Binder design against a nuclear transport factor 2 family protein

The target is a nuclear transport factor 2 family protein from Sporichthya.

Target sequence: MSELLNLPPAVAKGLAAWHHMVATKDLSGLESLIHPNATFSSPAYWSPYTGSAAVTHVLQTAISVFSDFTYHRQFATEDGHHITLEFSAKVGELELKGVDLIGYDADGLIERFEVMIRPLRSLAALAEAMKQRVDLTVLGKAPR

Starting binder sequence: SRLAAIMAAMSPAELKVYREAKRELAELERIYERFQEVDEKHGAGSKKAKKKKKKIADANDGMPKGEVINMIYDAEWTITALEEIAIKRLQ

Backbone model:
């Protein structure tokens, strides 16, 4: 059960597309929904990754690690450009809770994607699984 | 040597990322050592240490000591991730 959010039409369209991709586990069209200069901030590491290719890759990889991924509550800023999606999931047998903080530009493209996760041991398991799966040549090192 | 074999098992693109991470780590460790020297000399919570640490941060993209520590861990993660992948190829 989710609450209806009062969002600008472009943002509502972008969010609906995101939800559809997550529900079907088909992120093949994701990069076209991401601003070329978008950033991703991981829950395990400090420096963000920049660029639509990097953000797409990290999101595609993360969805492949999670099982039982489910969204719950959602929240928006008054202007509707910043959305928080509460989720639960598993990594192996470990349960986790988290939030996706998604910033949308005026055209409904994702320009910021930040994830926060608890508890510590489940976050560590996710970080290890990601380490084994990400293509670091796509991510590169984060700029300072 | 073992490190040379590990690096030789990396692709050219991976080796580029690896070398960049090693250079970044060395720079961050130098900055961290400056923070450590100030804290050792003046006491970490002292007014003088705080003032000097602000100057260090200002010279380094505004990064306080805690941010430098976080970025050291980020660089170390990249380095070890690439080494682990390369080691698997040698087995």

All structures and effects on binding described here are computed predictions, and none is measured.

1. For M63E with A81Y, predicted binding to the target is much lower than for the starting design. Met63, in a binder loop, packs against the target's Arg144. Glutamate there makes no lasting contact, and the nearby binder residue Asp61 also loses its salt bridge to that arginine. On the binder's fourth helix, Tyr81 keeps alanine's contact with target Lys131, adds a hydrogen bond to its backbone and reaches Leu136. Losing hold of Arg144 may outweigh these gains, and the starting sequence remains the working design.

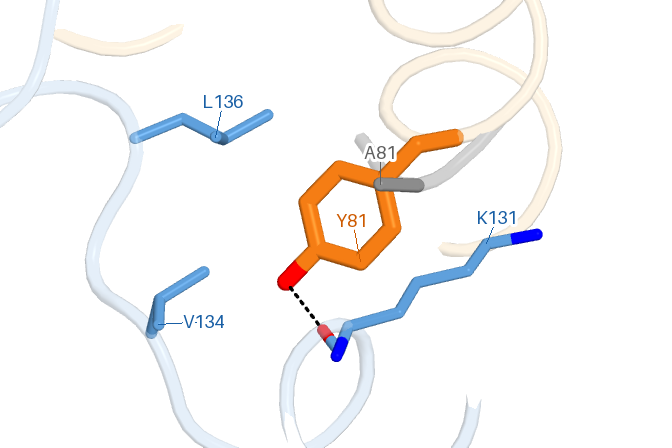
A81Y beside target Lys131, Val134 and Leu136, with the old side chain in gray, the new one in orange and target residues in blue. Dashes in these pictures mark polar contacts in a single prediction; the description keeps to bonds found in a majority of the models.

2. On this prediction, D61P with E67F would make binding weaker. Proline has no charge with which to continue Asp61's salt bridge to target Arg144. On the fourth helix, Phe67 still lies against the target's Trp46 but cannot form the hydrogen bond that glutamate makes. Either lost polar contact could account for the decline, and neither replacement is kept.

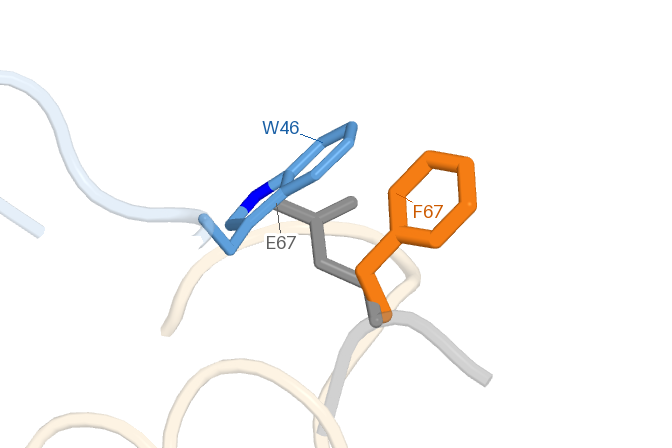
E67F next to target Trp46.

3. The A13M and D74S variant probably binds the target much worse, according to the prediction. No reliable bound arrangement emerges, so only the old contacts can be read. Ala13, on the binder's second helix, rests against target Thr137. Asp74, on the fourth, packs against the target's Tyr45 and Trp46 and hydrogen-bonds to the backbone of Trp46 and Ser47, with a further bond to Ser47. A shorter, uncharged serine is unlikely to sustain that network, though the bulkier Met13 may also contribute.

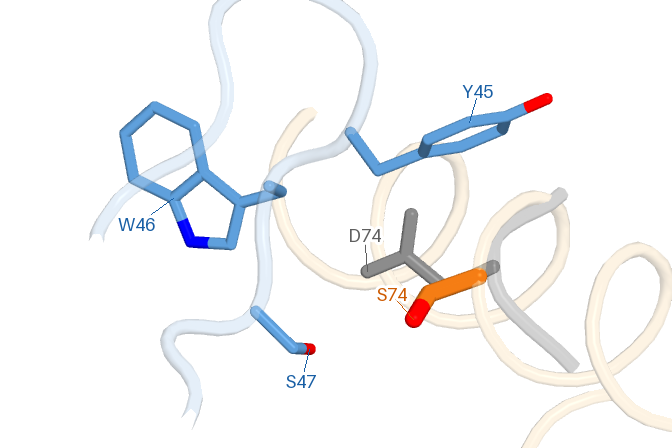
D74S with target Tyr45, Trp46 and Ser47.

4. Our model suggests that E20Y with E67N leaves recognition of the target about the same. Glu20, on the second helix, has no stable partner, whereas tyrosine lies along the target's Lys141, Ala142 and Pro143. Binder Val17 also picks up target Gly140. Against this, Asn67 touches target Trp46 without the old hydrogen bond, and binder Asp61 loses its salt bridge to Arg144. The gains and losses may cancel, and the working design is unchanged.

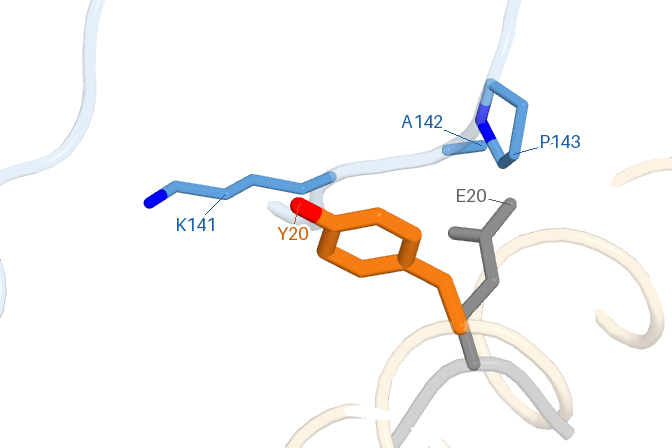
E20Y beside target Lys141, Ala142 and Pro143.

5. For R34E with T80S, computed binding to the target is higher. Position 34, on the second helix, makes no steady contact with the target as either arginine or glutamate. On the fourth helix, Ser80 drops threonine's methyl group but retains a hydroxyl and the hydrogen bond to target Lys131. These contacts do not explain the gain, and neither replacement can be credited alone. Both enter the working design.

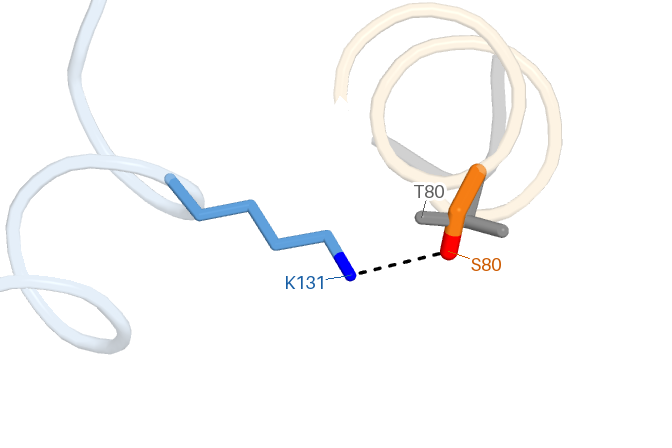
T80S next to target Lys131.

6. On this prediction, E14F with V17S would make binding much weaker. In the working design, Glu14 and Val17 both pack against target Thr137 from the second helix. Phe14 instead meets the target's Pro143, Ser17 only grazes Ala142 and Pro143, and binder Ala13 also leaves Thr137. The helix appears to lose its seat on the threonine, perhaps because a large ring and a small polar group fit it poorly. The pair is dropped.

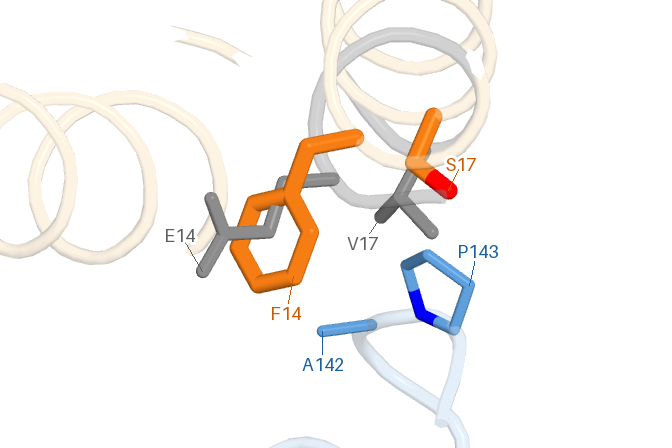
V17S and E14F with target Ala142 and Pro143, the old binder laid onto the new pose.

7. The D74R and L82A variant is predicted to bind the target far worse. Its placement on the target is uncertain. Arginine puts a long, positive side chain where the compact Asp74 carboxylate accepts hydrogen bonds from the target's Trp46 and Ser47. Further along the fourth helix, alanine removes most of the hydrophobic side chain with which Leu82 meets target Leu136. Either change could be costly, and both are discarded.

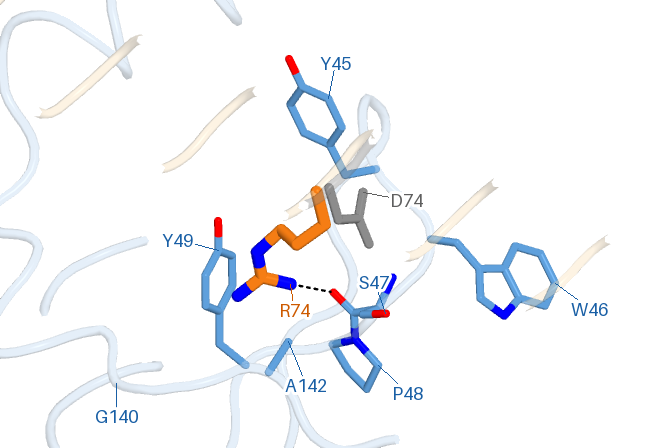
D74R among target Tyr45, Trp46, Ser47, Pro48, Tyr49, Gly140 and Ala142.

8. Our model suggests that E14S with L82T severely hinders recognition of the target. It finds no dependable pose for the variant. In the working design, Glu14 and Leu82 approach adjacent target residues, Thr137 and Leu136, from different binder helices. Both replacements are shorter, and threonine is also more polar than leucine, so the pair plausibly loosens the packing on this stretch from both sides. Neither is retained.

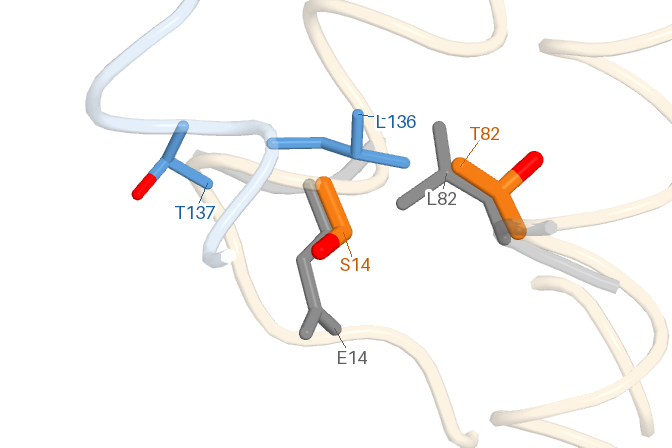
E14S and L82T near target Leu136 and Thr137, the variant laid onto the earlier design's pose.

9. For E24V with W77M, predicted binding to the target is far lower. Glu24, on the second helix, only brushes target Pro143 in the working design, and valine makes no stable contact. Trp77, on the fourth helix, hydrogen-bonds to the target's Tyr45 and packs against Tyr45, Lys131 and Leu136. Methionine keeps only the packing on Tyr45. Losing a broad ring that spans a target loop and helix seems the likelier cause, although the replacements are not separated. The working design stands.

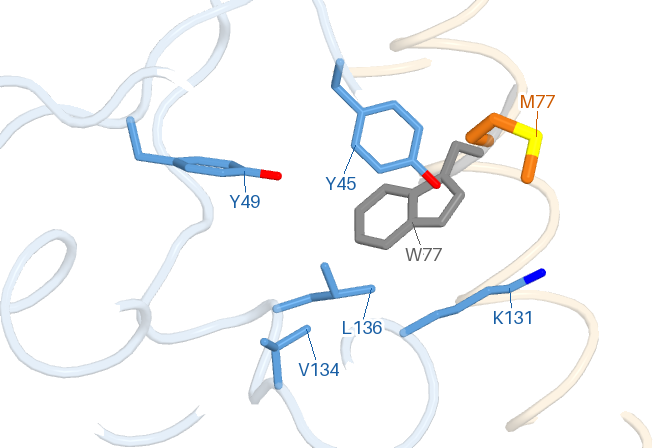
W77M with target Tyr45, Tyr49, Lys131, Val134 and Leu136.

10. On this prediction, D61A with L82K would make binding a great deal weaker. The variant cannot be placed with confidence. In the working design, the loop residue Asp61 packs against target Arg144 and makes a backbone hydrogen bond with it, and alanine offers less surface and no complementary charge. Lys82 brings a charged tip to the hydrophobic contact with target Leu136, which is likely to be unfavorable. Both are set aside.

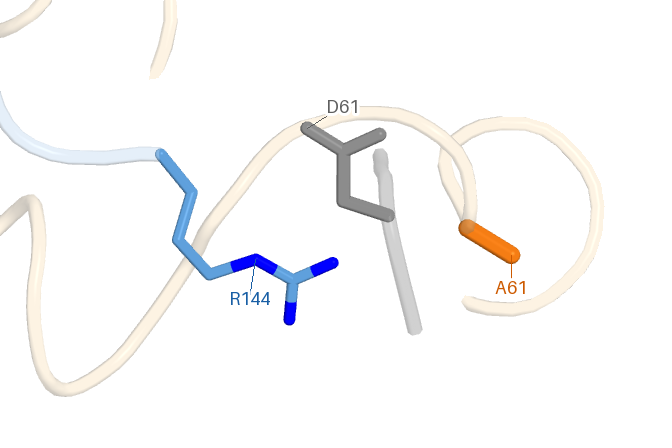
D61A near target Arg144, the variant laid onto the earlier design's pose.

11. The N70E and L82N variant binds the target much worse, as far as the prediction can tell. No convincing complex forms in the model. Asn70, on the fourth helix, lies against the target's Trp46, and glutamate adds length and negative charge close to the binder's own Glu67 and Asp74. Asparagine at 82 is near leucine in size but offers a polar amide to target Leu136. Every Leu82 replacement so far accompanies a large predicted loss, which hints at a need for hydrophobic bulk, though each comes with a second change.

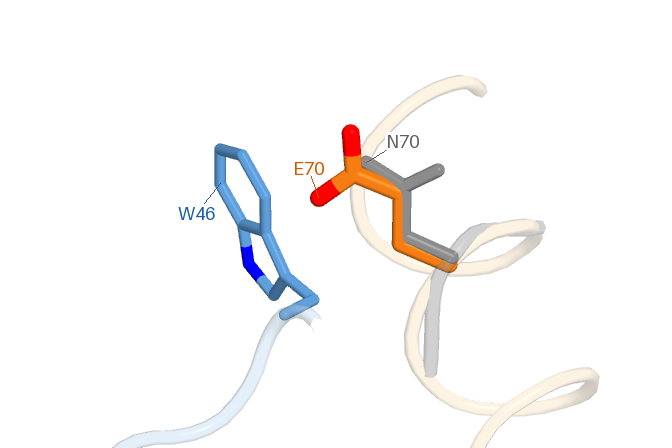
N70E near target Trp46, the variant laid onto the earlier design's pose.

12. Our model suggests that N70I with W77M greatly hinders recognition of the target. Without a trustworthy pose, the new contacts are unknown. Isoleucine places a branched, nonpolar group where Asn70 meets target Trp46, and methionine again removes the ring that spans the target's Tyr45, Lys131 and Leu136. A second large loss with Met77 adds to the suspicion against it, while leaving the effect of Ile70 open. The working design keeps Asn70 and Trp77.

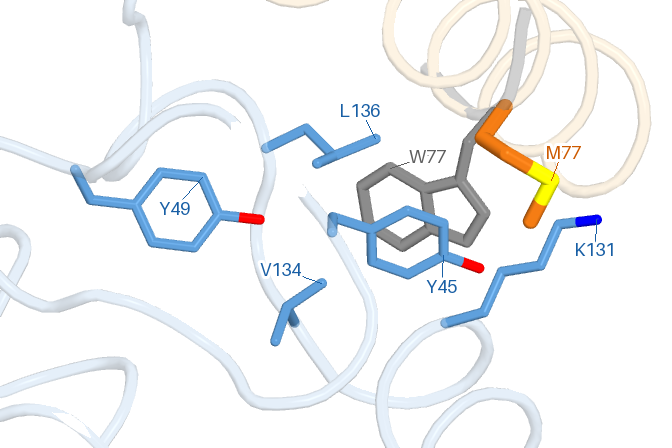
W77M with target Tyr45, Tyr49, Lys131, Val134 and Leu136, the variant laid onto the earlier design's pose.

13. For E67I with E84W, modelled binding to the target is lower. Ile67 packs against target Trp46, as glutamate does in the working design. Glu84, on the fourth helix, forms a salt bridge with the target's Lys131 while sitting close to the like-charged Glu128. Tryptophan gives up both interactions and rests on target Gln132 instead. The salt bridge may be worth more than the relief from repulsion and the new packing, though Ile67 could share the cost. The pair is not adopted.

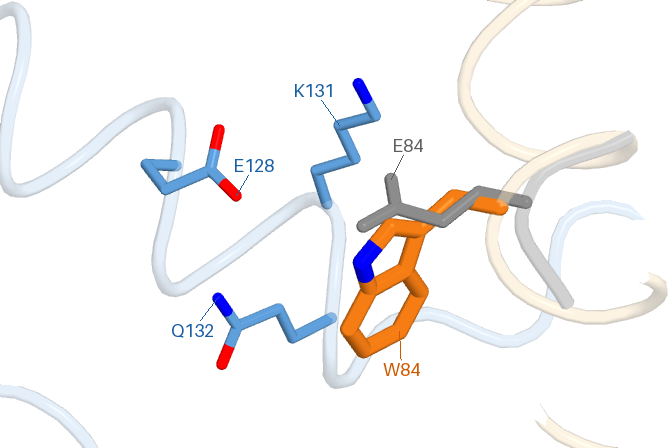
E84W beside target Glu128, Lys131 and Gln132.

14. On this prediction, A13Y with E24V would make binding far weaker. The model gives no assured position for the binder. Tyrosine is much larger than the Ala13 that sits against target Thr137 and may crowd that contact, as methionine may in variant 3. Val24 replaces only a glancing contact with target Pro143, but it also appears in variant 9 and suits a helix less well than glutamate, so it cannot be cleared. Neither is carried forward.

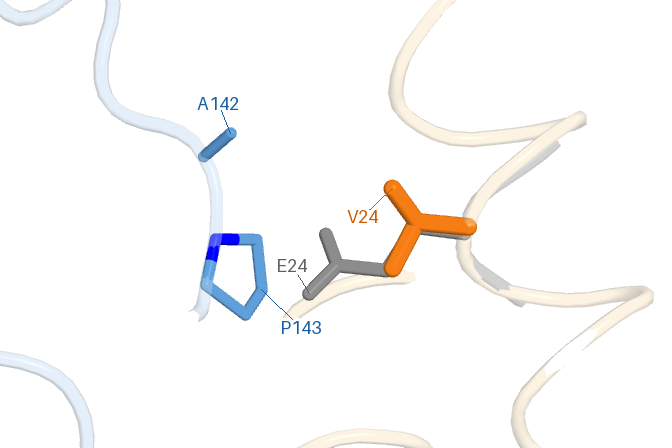
E24V near target Ala142 and Pro143, the variant laid onto the earlier design's pose.

15. The D61G and W77F variant is expected to bind the target about as well as the working design. Gly61 gives up the loop's contact with target Arg144 at this position. Phe77 still packs against the target's Tyr45 and Lys131, though it loses the hydrogen bond to Tyr45 and the contact with Leu136. Set beside the methionine variants, this suggests that an aromatic ring matters more at 77 than its hydrogen bond, and that Asp61 can be spared. With no gain, the working design stays as it is.

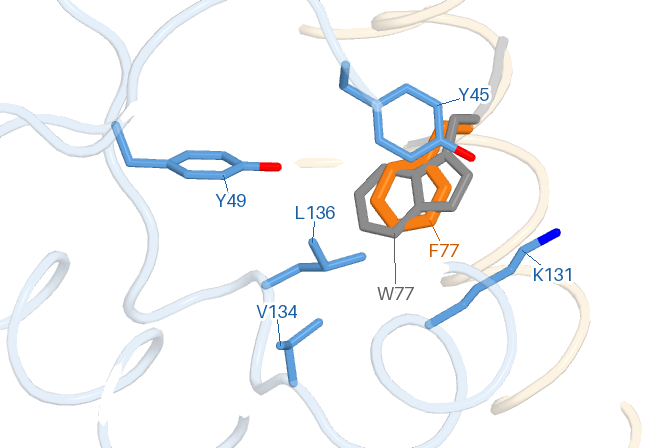
W77F with target Tyr45, Tyr49, Lys131, Val134 and Leu136.

16. Our model suggests that D74Y with W77F strongly hinders recognition of the target. Phe77 makes the same contacts as in variant 15, where it is tolerated, so suspicion falls on position 74. Tyr74 packs against the target's Tyr45, Tyr49 and Ala142 and hydrogen-bonds to Tyr49, but abandons all of aspartate's bonds to Trp46 and Ser47. The new aromatic contacts apparently cannot make up for that network, and the variant is dropped.

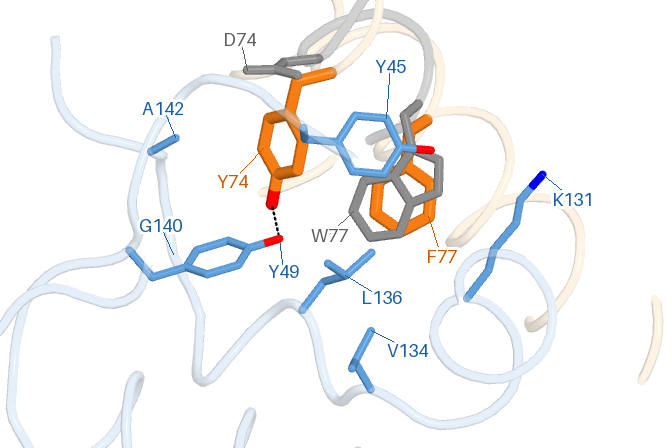
D74Y and W77F among target Tyr45, Tyr49, Lys131, Val134, Leu136, Gly140 and Ala142.

17. For D74Y with W77M, computed binding to the target is much lower. Unlike the phenylalanine version, this variant has no credible pose. It removes both the carboxylate that holds the target's Trp46 and Ser47 and the ring that lies on Tyr45. These sit a turn apart on the fourth helix, so together the replacements probably leave little to register that helix against the target loop. Neither is kept.

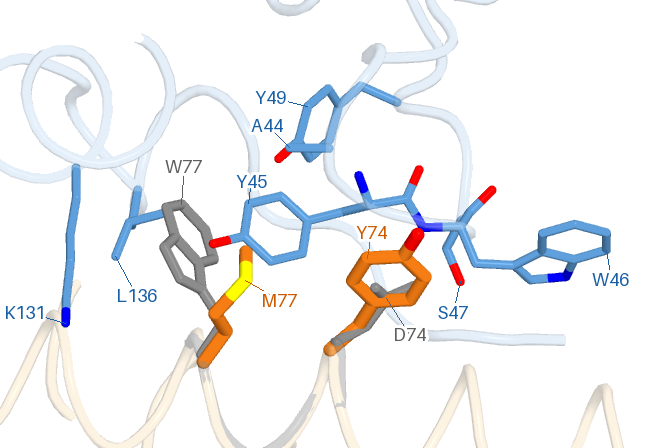
D74Y and W77M with target Ala44, Tyr45, Trp46, Ser47, Tyr49, Lys131 and Leu136, the variant laid onto the earlier design's pose.

18. On this prediction, E14F with D61E would make binding much weaker. Phe14 packs against target Thr137 just as glutamate does, and Glu61 both packs against target Arg144 and forms a salt bridge with it. Nothing in these contacts accounts for the loss. Phe14 is shared with variant 6, which makes it the more suspect replacement without proving the case. The working design is unchanged.

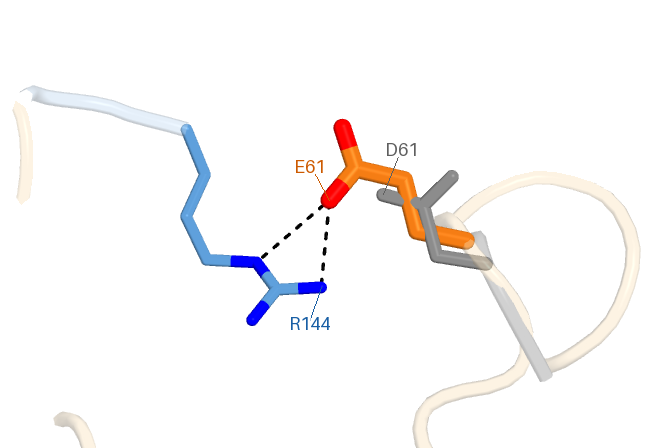
D61E next to target Arg144.

19. The T78D and I85K variant probably binds the target better, by this prediction. Both positions are on the fourth helix. Thr78 only skims target Leu136, whereas aspartate packs against Leu136 and Tyr45 and hydrogen-bonds to the tyrosine. Binder Trp77 gives up its own bond to Tyr45 and its contact with Leu136, and gains the target's Met130 and Val134. Position 85 has no steady contact before or after. Asp78 may help by taking over the hydrogen bond as the indole settles on nonpolar surface, although an indirect effect of Lys85 is possible. Both enter the working design.

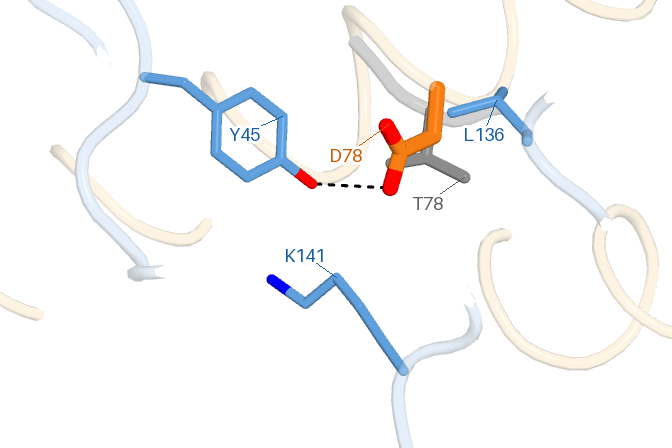
T78D with target Tyr45, Leu136 and Lys141.

The best design overall is variant 19, which carries R34E, T78D, T80S and I85K. It is predicted to bind far better than the starting design, with a confidently modelled interface.

Final binder sequence: SRLAAIMAAMSPAELKVYREAKRELAELERIYEEFQEVDEKHGAGSKKAKKKKKKIADANDGMPKGEVINMIYDAEWDISALEEKAIKRLQ

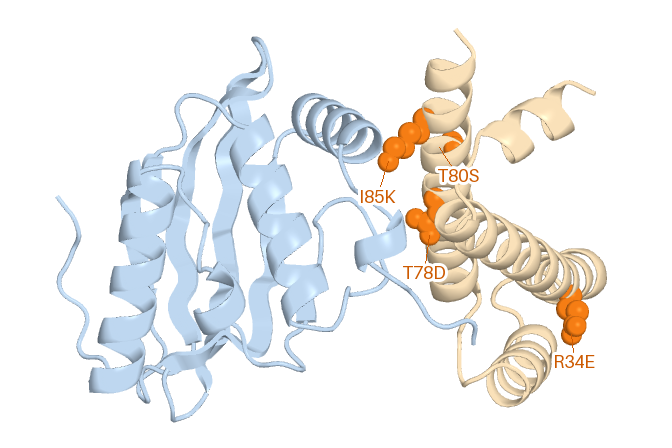
The whole final complex, with the target in pale blue, the binder in pale orange and the side chains that differ from the start as orange spheres.

The predictions favor a binder whose fourth helix joins the target's Tyr45 to Ser47 loop to the stretch from Met130 to Leu136. Because every variant changes two residues, preferences at single positions are inferences. The best supported is aspartate at binder position 74, hydrogen-bonded to target Trp46 and Ser47; serine, arginine and tyrosine there all accompany large predicted losses. Position 77 favors an aromatic ring against the target's Tyr45 and Lys131, with tryptophan in the best design, phenylalanine tolerated and methionine best avoided. Position 82 favors leucine against target Leu136 over small, polar or charged side chains.

Around this core, the favored binder has Asp78 bonded to target Tyr45, and a hydroxyl at 80 and a carboxylate at 84 facing target Lys131. Its Glu67, Asn70 and Met71 lie against target Trp46, where hydrophobic replacements at 67 and 70 show no benefit in the pairs tried. On the second helix, the predictions favor keeping Ala13, Glu14 and Val17 against target Thr137 and avoiding bulky side chains at 13 and 14. Binder Glu24, Asp61 and Met63 meet target Arg144, although Asp61 appears dispensable. Above all, the predictions argue against trading the Asp74 hydrogen bonds for a larger side chain, even one that makes new contacts.